The target is a bacterial hemerythrin-like domain-containing protein, possibly represented here by a single domain. The site lies on its helices and mixes nonpolar side chains with polar and charged ones. The binder is an antibody Fv. Structures and outcomes throughout are computed predictions, and none comes from an assay.

Target sequence: MKFTIPLPLQHEHEALHEELRLATQAEGEVGEAAKTLAQLMHPHFVKEDQFALPPLGLLAALARGEWSAEMAEVLTLTDQLEAELPQMLAEHKAIVAALNTLRDAAARTGRSDIVTFAEALTEHARTEEEVMYPAAVLVGQVVRQRLSPRAPTAE

Starting binder: VH: QVQLQESGPGLVKPSETLSLTCSVSGGSDKYDSDTWIRQPPGKGLEWVGYITWDWLENYNPSLKSRITISVAPSKNHFSLELTSMTAADTAVYYCARFPEYPKDAKYYWGQGTLVTVSS VL: DIVMTQSPVSLPVTPGEPASISCNSSQSLLDSSGNNDLDWYLQKPGQSPKLMIYLASNRGFGVPDRFSGSGSGTDFTLKISRVEAEDVGVYYCMQRVQPPQTFGPGTRVDIK

Predicted structure:
Amino acid sequence: MKFTIPLPLQHEHEALHEELRLATQAEGEVGEAAKTLAQLMHPHFVKEDQFALPPLGLLAALARGEWSAEMAEVLTLTDQLEAELPQMLAEHKAIVAALNTLRDAAARTGRSDIVTFAEALTEHARTEEEVMYPAAVLVGQVVRQRLSPRAPTAE
Amino acid sequence: QVQLQESGPGLVKPSETLSLTCSVSGGSDKYDSDTWIRQPPGKGLEWVGYITWDWLENYNPSLKSRITISVAPSKNHFSLELTSMTAADTAVYYCARFPEYPKDAKYYWGQGTLVTVSS
Amino acid sequence: DIVMTQSPVSLPVTPGEPASISCNSSQSLLDSSGNNDLDWYLQKPGQSPKLMIYLASNRGFGVPDRFSGSGSGTDFTLKISRVEAEDVGVYYCMQRVQPPQTFGPGTRVDIK
Repeated sequence: MKFTIPLPLQHEHEALHEELRLATQAEGEVGEAAKTLAQLMHPHFVKEDQFALPPLGLLAALARGEWSAEMAEVLTLTDQLEAELPQMLAEHKAIVAALNTLRDAAARTGRSDIVTFAEALTEHARTEEEVMYPAAVLVGQVVRQRLSPRAPTAE
Repeated sequence: QVQLQESGPGLVKPSETLSLTCSVSGGSDKYDSDTWIRQPPGKGLEWVGYITWDWLENYNPSLKSRITISVAPSKNHFSLELTSMTAADTAVYYCARFPEYPKDAKYYWGQGTLVTVSS
Repeated sequence: DIVMTQSPVSLPVTPGEPASISCNSSQSLLDSSGNNDLDWYLQKPGQSPKLMIYLASNRGFGVPDRFSGSGSGTDFTLKISRVEAEDVGVYYCMQRVQPPQTFGPGTRVDIK
């Protein structure tokens, strides 16, 4: 079974990815700061695309009480997310620091479009930490509980 | 099967711009980097630069202001432009597509094309 | 920039005997996934480089099992357990852990 990142989130990631690409083409200190940021973002985007965010594609179905045996395949992804989560959070710290550098360089050179981008990506990283990653982990917990032969505790 | 082939002029005059194209057949993985590497006659390999799967460009600092690498949206070709050519730029130029995620054995190289800079 | 060095510069070999090539980097080649991002290439005269080893220790497609790679961090070794005539050429190590990506200067392997 193939798990797909929810469409609104795919669109947001595509937009942020394109804005990052354009920022790396800027002249001077802004372009250099954007390239430093992109080096940190590059492997991070892959982790999100490959395993961290696709489990969110089950949220609507699971919330409606829907179940299929193929959903158990998501545990490969959610187990990987749980194992890598401390590293991904550390990557967010480095990314936010690089975003602050980019934002400051953009402000000094009048690039308000890049200031807006840096602020949007900072907020996106916060949303991932506070909402999206926890939700993906919970998807795996719900799926694993449905596979367990023991009765769930009174929750 | 993935195959890469360089095309472009074999002879370039000093101060002119080199333009090379790498044609790619056989498809691509999602997370590849599109790379140019050169080798002056009798010398070692030198990385010129790449463009990543998410269109991030990175260039050899010694050549940085003279390089442009671009990739077609379809990923079926990518290019190198190198401005202000000198005799020091005489080399065999290779295109390559390297795996990034996962990093596996799917490394693809072109045959190489000799570019001579001669007045 | 990560500086790559190789030793020896030239390695004359006798067919059937082992050979060993060293590669050293000025910085660790360990990436964020815990892999040593070092590749070994063999370049025969007039040909493109051929991938022999990737991620320090994995053989490329069609590479005979007499080739092995080892090492970690900054020190890496390519070994040929029994050299054959087809193994002659120039061996390059390459790091891909960070731009600019860099090659070692090469080790020329020739039959005595």

Binder residues carry the prefix H: (heavy chain) or L: (light chain) and are numbered sequentially along each chain, not by an antibody scheme. Unprefixed residues belong to the target. Each variant is built on the best design so far, called the parent.

In the starting model, CDR-H2 lies against His17, Arg21, His42 and Phe45. In CDR-H1, H:Lys30 forms a salt bridge with Asp49.

## Variant 1: L:P99D

L:P99D replaces a CDR-L3 proline that rests against Gln39. The swap is predicted to make the antibody bind worse, and the parent stays.

The variant cannot be placed reliably on the target. Aspartate may be a poor substitute because it trades a nonpolar ring, which also restrains the loop, for a charge that is costly to shield from water.

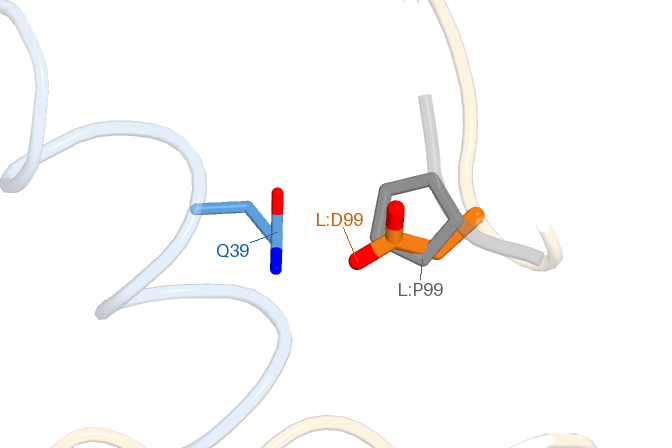
L:P99D near Gln39, with the variant overlaid on the parent's pose; in close-ups the old side chain is gray, the new one orange and target residues blue. Each close-up shows one of several predicted models, with close polar atoms joined by dashes; the discussion ignores those that don't recur across predictions.

## Variant 2: H:Y31S and H:Y101D

H:Tyr31 in CDR-H1 packs against Val46 and Gln50 and hydrogen-bonds to Asp49 and Gln50. H:Tyr101 in CDR-H3 also touches Val46. The variant carrying H:Y31S and H:Y101D loses predicted affinity and is set aside.

No dependable pose emerges. Removing both rings plausibly leaves Val46 poorly covered, although the effects of the two swaps cannot be separated.

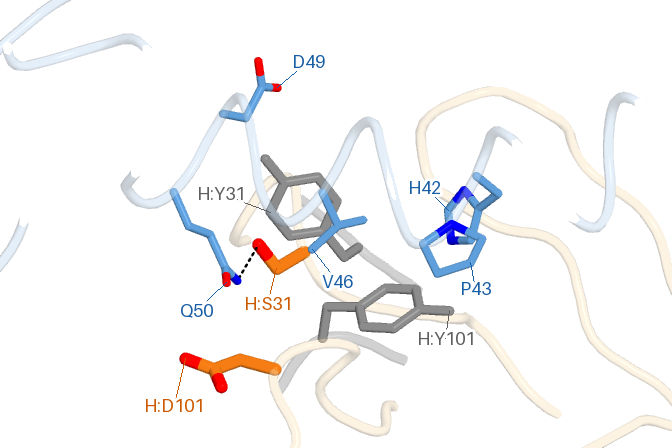
H:Y31S and H:Y101D with His42, Pro43, Val46, Asp49 and Gln50.

## Variant 3: H:T52N

H:Thr52 in CDR-H2 packs against His42. Relative to the parent, H:T52N is predicted to bind better, and it is carried forward.

H:Asn52 hydrogen-bonds to His42, which suggests that an amide suits the imidazole better than the shorter, branched threonine. Other contacts shift too: H:Leu56 reaches His42, and H:Tyr101 touches Lys47 and bonds to Glu84. The H:Lys30 salt bridge is lost, as are hydrogen bonds from H:Trp53 to His42 and from H:Asp54 to His17, so the gain probably reflects more than one new bond.

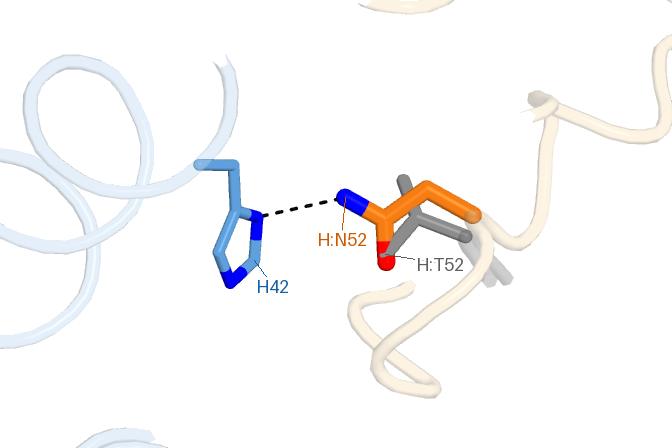
H:T52N beside His42.

## Variant 4: H:Y50E and H:N58F

In CDR-H2, H:Tyr50 hydrogen-bonds to Gln39, and H:Asn58 only grazes the same residue. If H:Y50E and H:N58F were made together, predicted binding would be severely compromised. The parent is retained.

The model finds no trustworthy arrangement of the complex. Glutamate may fail to replace the tyrosine's bulk and reach, and phenylalanine offers Gln39 no polar partner. Either could be responsible.

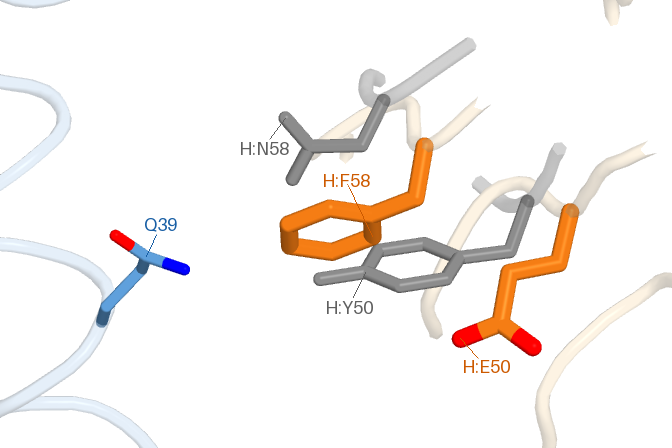
H:Y50E and H:N58F around Gln39.

## Variant 5: H:Y101W and L:P99D

H:Tyr101 now lies against Val46, Lys47 and Phe51 and bonds to Glu84, while L:Pro99 touches Gln39. Together, H:Y101W and L:P99D make the antibody bind far worse in the prediction, and neither is kept.

The docking is again uncertain. Tryptophan is bulkier and lacks the tyrosine hydroxyl, but L:P99D was already unfavorable alone, so the loss cannot be assigned to H:Y101W.

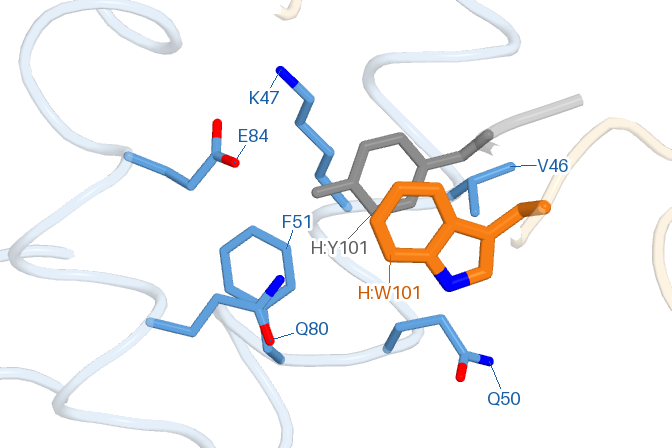
H:Y101W with Val46, Lys47, Gln50, Phe51, Gln80 and Glu84.

## Variant 6: H:Y31R and H:D54R

H:Tyr31 contacts Val46 and bonds to Asp49. H:Asp54 in CDR-H2 sits against His17 and His42 and bonds to the latter. The variant with H:Y31R and H:D54R loses much of its computed affinity, leaving the parent in place.

It has no well-defined binding mode. Arginine could in principle pair with Asp49, but two long, charged side chains may be hard to fit around the histidines and their nonpolar neighbors.

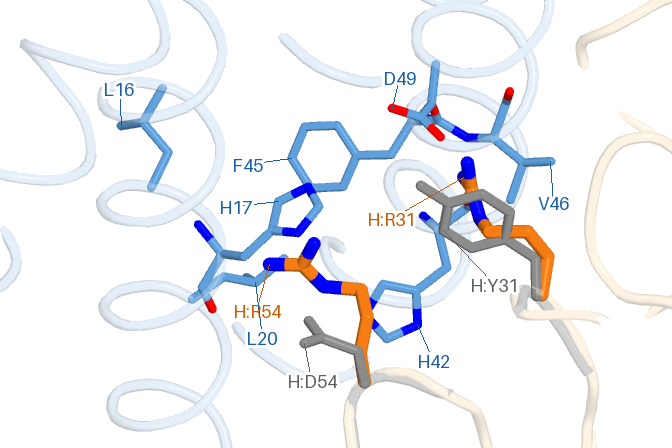
H:Y31R and H:D54R overlaid on the parent's pose, with Leu16, His17, Leu20, His42, Phe45, Val46 and Asp49.

## Variant 7: H:D54G and H:D104N

H:D54G removes the side chain that contacts His17 and His42. H:D104N alters a CDR-H3 residue with no persistent target contact. Relative to the parent, the pair is predicted to bind far better, and both swaps are carried forward.

H:Gly54 makes no stable contact, whereas H:Asn104 bonds to Gln50. H:Tyr31 extends onto His42 and Phe45, and the H:Lys30 salt bridge returns. H:Trp53 and H:Tyr101 leave Val46, and H:Leu56 leaves His42. Glycine may let CDR-H2 settle differently, and shedding two negative charges may help near Asp49, but neither swap is tested alone.

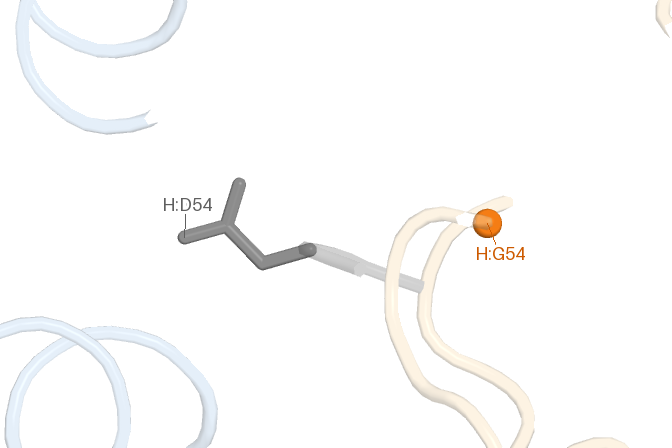
H:D54G, with the parent overlaid on the new pose and no target residue close enough to draw.

## Variant 8: H:W53N

H:Trp53 in CDR-H2 packs against His17, Leu20, Met41, His42 and Phe45. If H:W53N were made, binding would be expected to weaken, so the tryptophan stays.

H:Asn53 offers only a hydrogen bond to His42. H:Tyr31 withdraws from His42 and Phe45, and H:Trp55 loses its bond to His17. Despite added packing by H:Leu56 and H:Tyr101, a small amide apparently cannot replace an indole across this largely nonpolar patch.

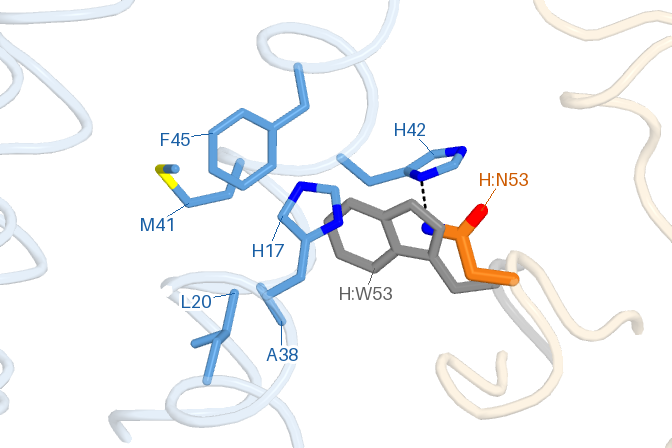
H:W53N with His17, Leu20, Ala38, Met41, His42 and Phe45.

## Variant 9: H:E57G

H:Glu57 in CDR-H2 makes only marginal contact with Gln39. H:E57G makes the modelled binding worse and is not adopted.

H:Gly57 is just as peripheral. H:Tyr101 regains Val46, but H:Tyr31 loses His42 and Phe45, and H:Glu100 loses Pro43. The local contacts do not explain the result; added loop flexibility is one possibility.

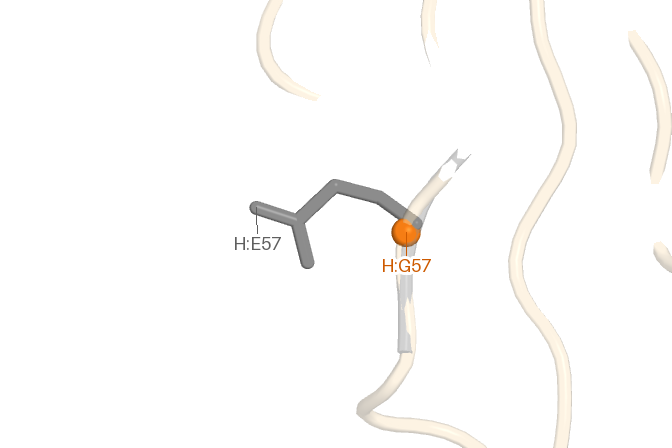
H:E57G, with no target residue close enough to draw.

## Variant 10: H:L56S

H:Leu56 in CDR-H2 lies against Ala38 and Gln39. The H:L56S variant suffers a large loss of predicted affinity, and the parent stands.

No credible pose is obtained. Because this is a single swap, it points to the leucine as an important contact: serine is probably too small and polar to cover the helix surface at Ala38.

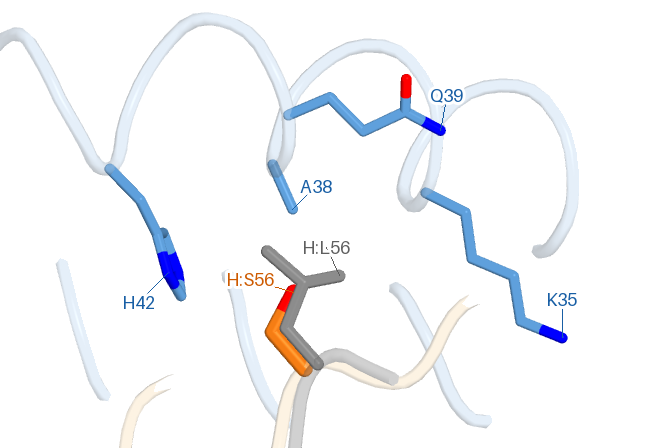
H:L56S with Lys35, Ala38, Gln39 and His42.

## Variant 11: H:E57Q and H:Y101K

H:Glu57 still only brushes Gln39, while H:Tyr101 now packs against Gln50 and bonds to Glu84. Relative to the parent, H:E57Q with H:Y101K is computed to bind better. Both swaps are carried forward.

H:Gln57 forms a backbone hydrogen bond with Gln39, and H:Lys101 lies along Asp49 and Gln50. L:Ser32 gains a backbone bond with Lys47 and contact with Gln87, while H:Glu100 leaves His42, Pro43 and Val46. The more positive charge may suit the acidic residues nearby, although H:Lys101 forms no salt bridge and the credit cannot be divided.

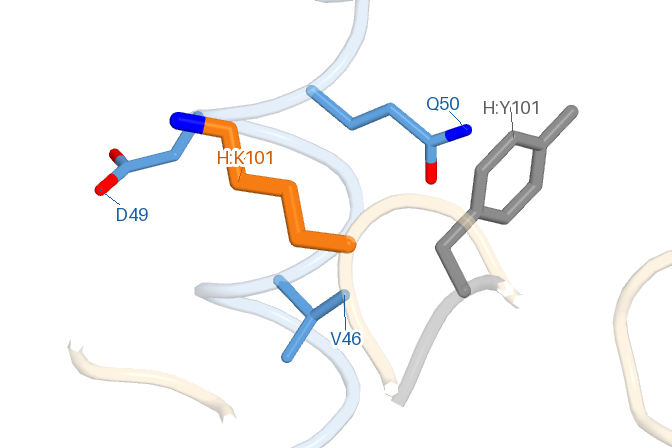
H:Y101K with Val46, Asp49 and Gln50, the parent overlaid on the new pose.

## Variant 12: H:Y31W and L:S32W

H:Tyr31 covers His42, Phe45, Val46 and Asp49 and bonds to Asp49. L:Ser32 in CDR-L1 bonds to Lys47 and Glu91 and touches Gln87. If H:Y31W and L:S32W were made, predicted binding would fall sharply. The parent is kept.

H:Trp31 reproduces the tyrosine's contacts, but L:Trp32 merely rests against Glu91. H:Lys30 and H:Lys101 both lose Asp49, while H:Glu100 regains His42. The lost serine bonds are a plausible cause, though the larger ring at H:31 may also disturb its neighbors.

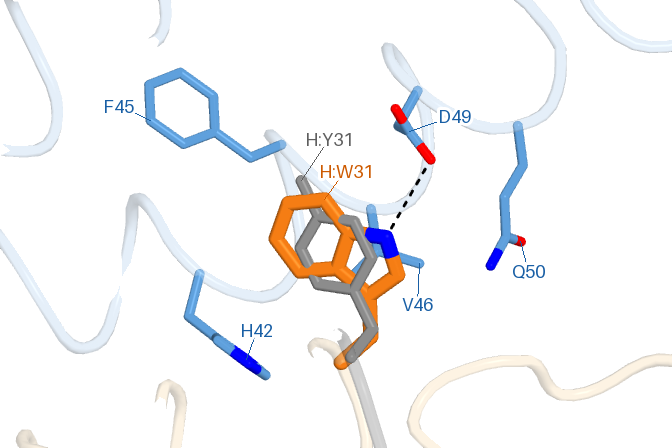
H:Y31W with His42, Phe45, Val46, Asp49 and Gln50.

## Variant 13: H:Y31N and H:N52Y

H:Tyr31 spans the helix from His42 to Asp49, and H:Asn52 now packs against His42. H:Y31N with H:N52Y makes the antibody bind far worse in the model, and the pair is dropped.

H:Asn31 keeps Val46 and the bond to Asp49 but misses His42 and Phe45. H:Tyr52 still touches only His42. H:Leu56 and H:Glu100 each gain contact, yet H:Trp53 leaves Leu20 and Met41, and H:Trp55 loses its bond to His17. Lost ring coverage at H:31 and crowding at H:52 could both contribute.

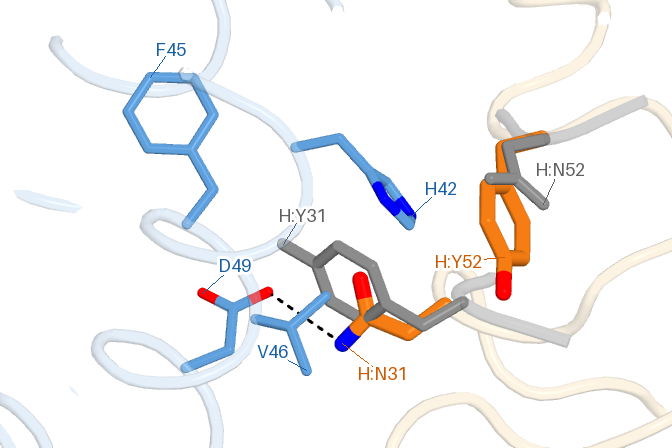
H:Y31N and H:N52Y with His42, Phe45, Val46 and Asp49.

## Variant 14: L:S32N

L:Ser32 hydrogen-bonds to Lys47 and Glu91 and packs against Gln87. The L:S32N variant loses predicted affinity and does not replace the parent.

L:Asn32 retains only the Gln87 contact. H:Lys101 leaves Asp49, while H:Glu100 returns to His42 and Val46. As with tryptophan, the hydrogen bonds disappear, which suggests that their geometry needs a short hydroxyl side chain.

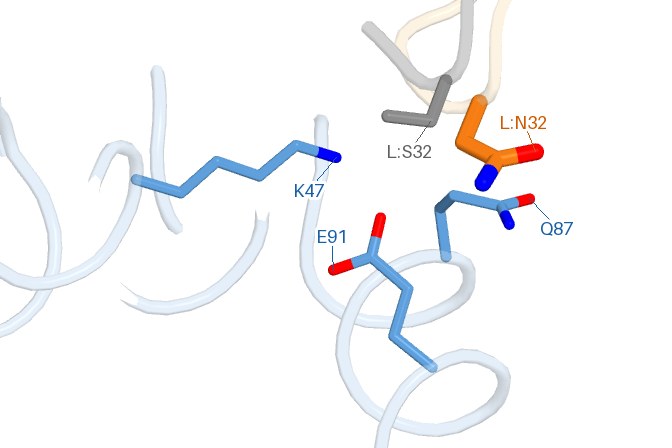
L:S32N with Lys47, Gln87 and Glu91.

## Final design and target preferences

The best design is variant 11, carrying H:T52N, H:D54G, H:E57Q, H:Y101K and H:D104N. It is predicted to bind far better than the starting antibody, with a confidently modelled interface.

Final binder: VH: QVQLQESGPGLVKPSETLSLTCSVSGGSDKYDSDTWIRQPPGKGLEWVGYINWGWLQNYNPSLKSRITISVAPSKNHFSLELTSMTAADTAVYYCARFPEKPKNAKYYWGQGTLVTVSS VL: DIVMTQSPVSLPVTPGEPASISCNSSQSLLDSSGNNDLDWYLQKPGQSPKLMIYLASNRGFGVPDRFSGSGSGTDFTLKISRVEAEDVGVYYCMQRVQPPQTFGPGTRVDIK

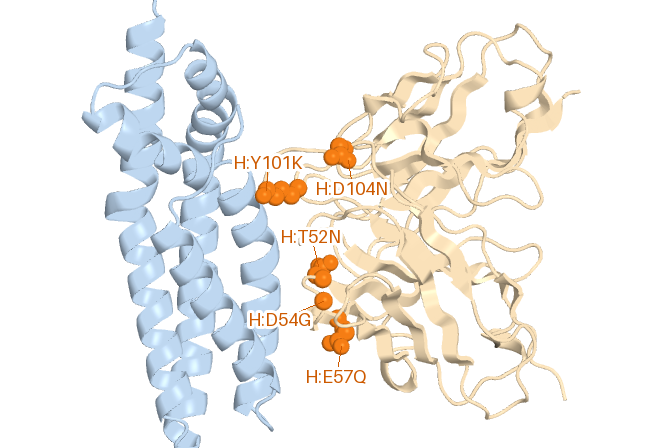
The final complex, with the target pale blue, the binder pale orange and side chains that differ from the start as orange spheres.

The predictions favor large nonpolar side chains at the center of the site. H:Trp53 covers Leu20, Met41, His42 and Phe45, and H:Leu56 covers Ala38; a small polar replacement at either position is unfavorable on its own. H:Trp55, never varied, spans His17, Leu20, Arg21, Thr24 and Ala38. Tyrosine at H:31 combines packing over Phe45 and Val46 with a bond to Asp49. Every variant replacing it fares worse, though each also carries a second swap.

Around this core, the models favor compact polar groups: asparagine at H:52 beside His42, H:Gln57 and H:Asn58 at Gln39, L:Ser32 at Lys47 and Glu91, and L:Ser33 at Glu84. Lysines at H:30 and H:101 flank Asp49. Fewer acidic residues, including glycine in place of H:Asp54, also appear to help, but that evidence comes from paired swaps, and removing a charge with H:E57G is not enough. The predictions argue against shrinking the nonpolar contacts, enlarging L:Ser32, putting glycine at H:57 or replacing L:Pro99 with aspartate.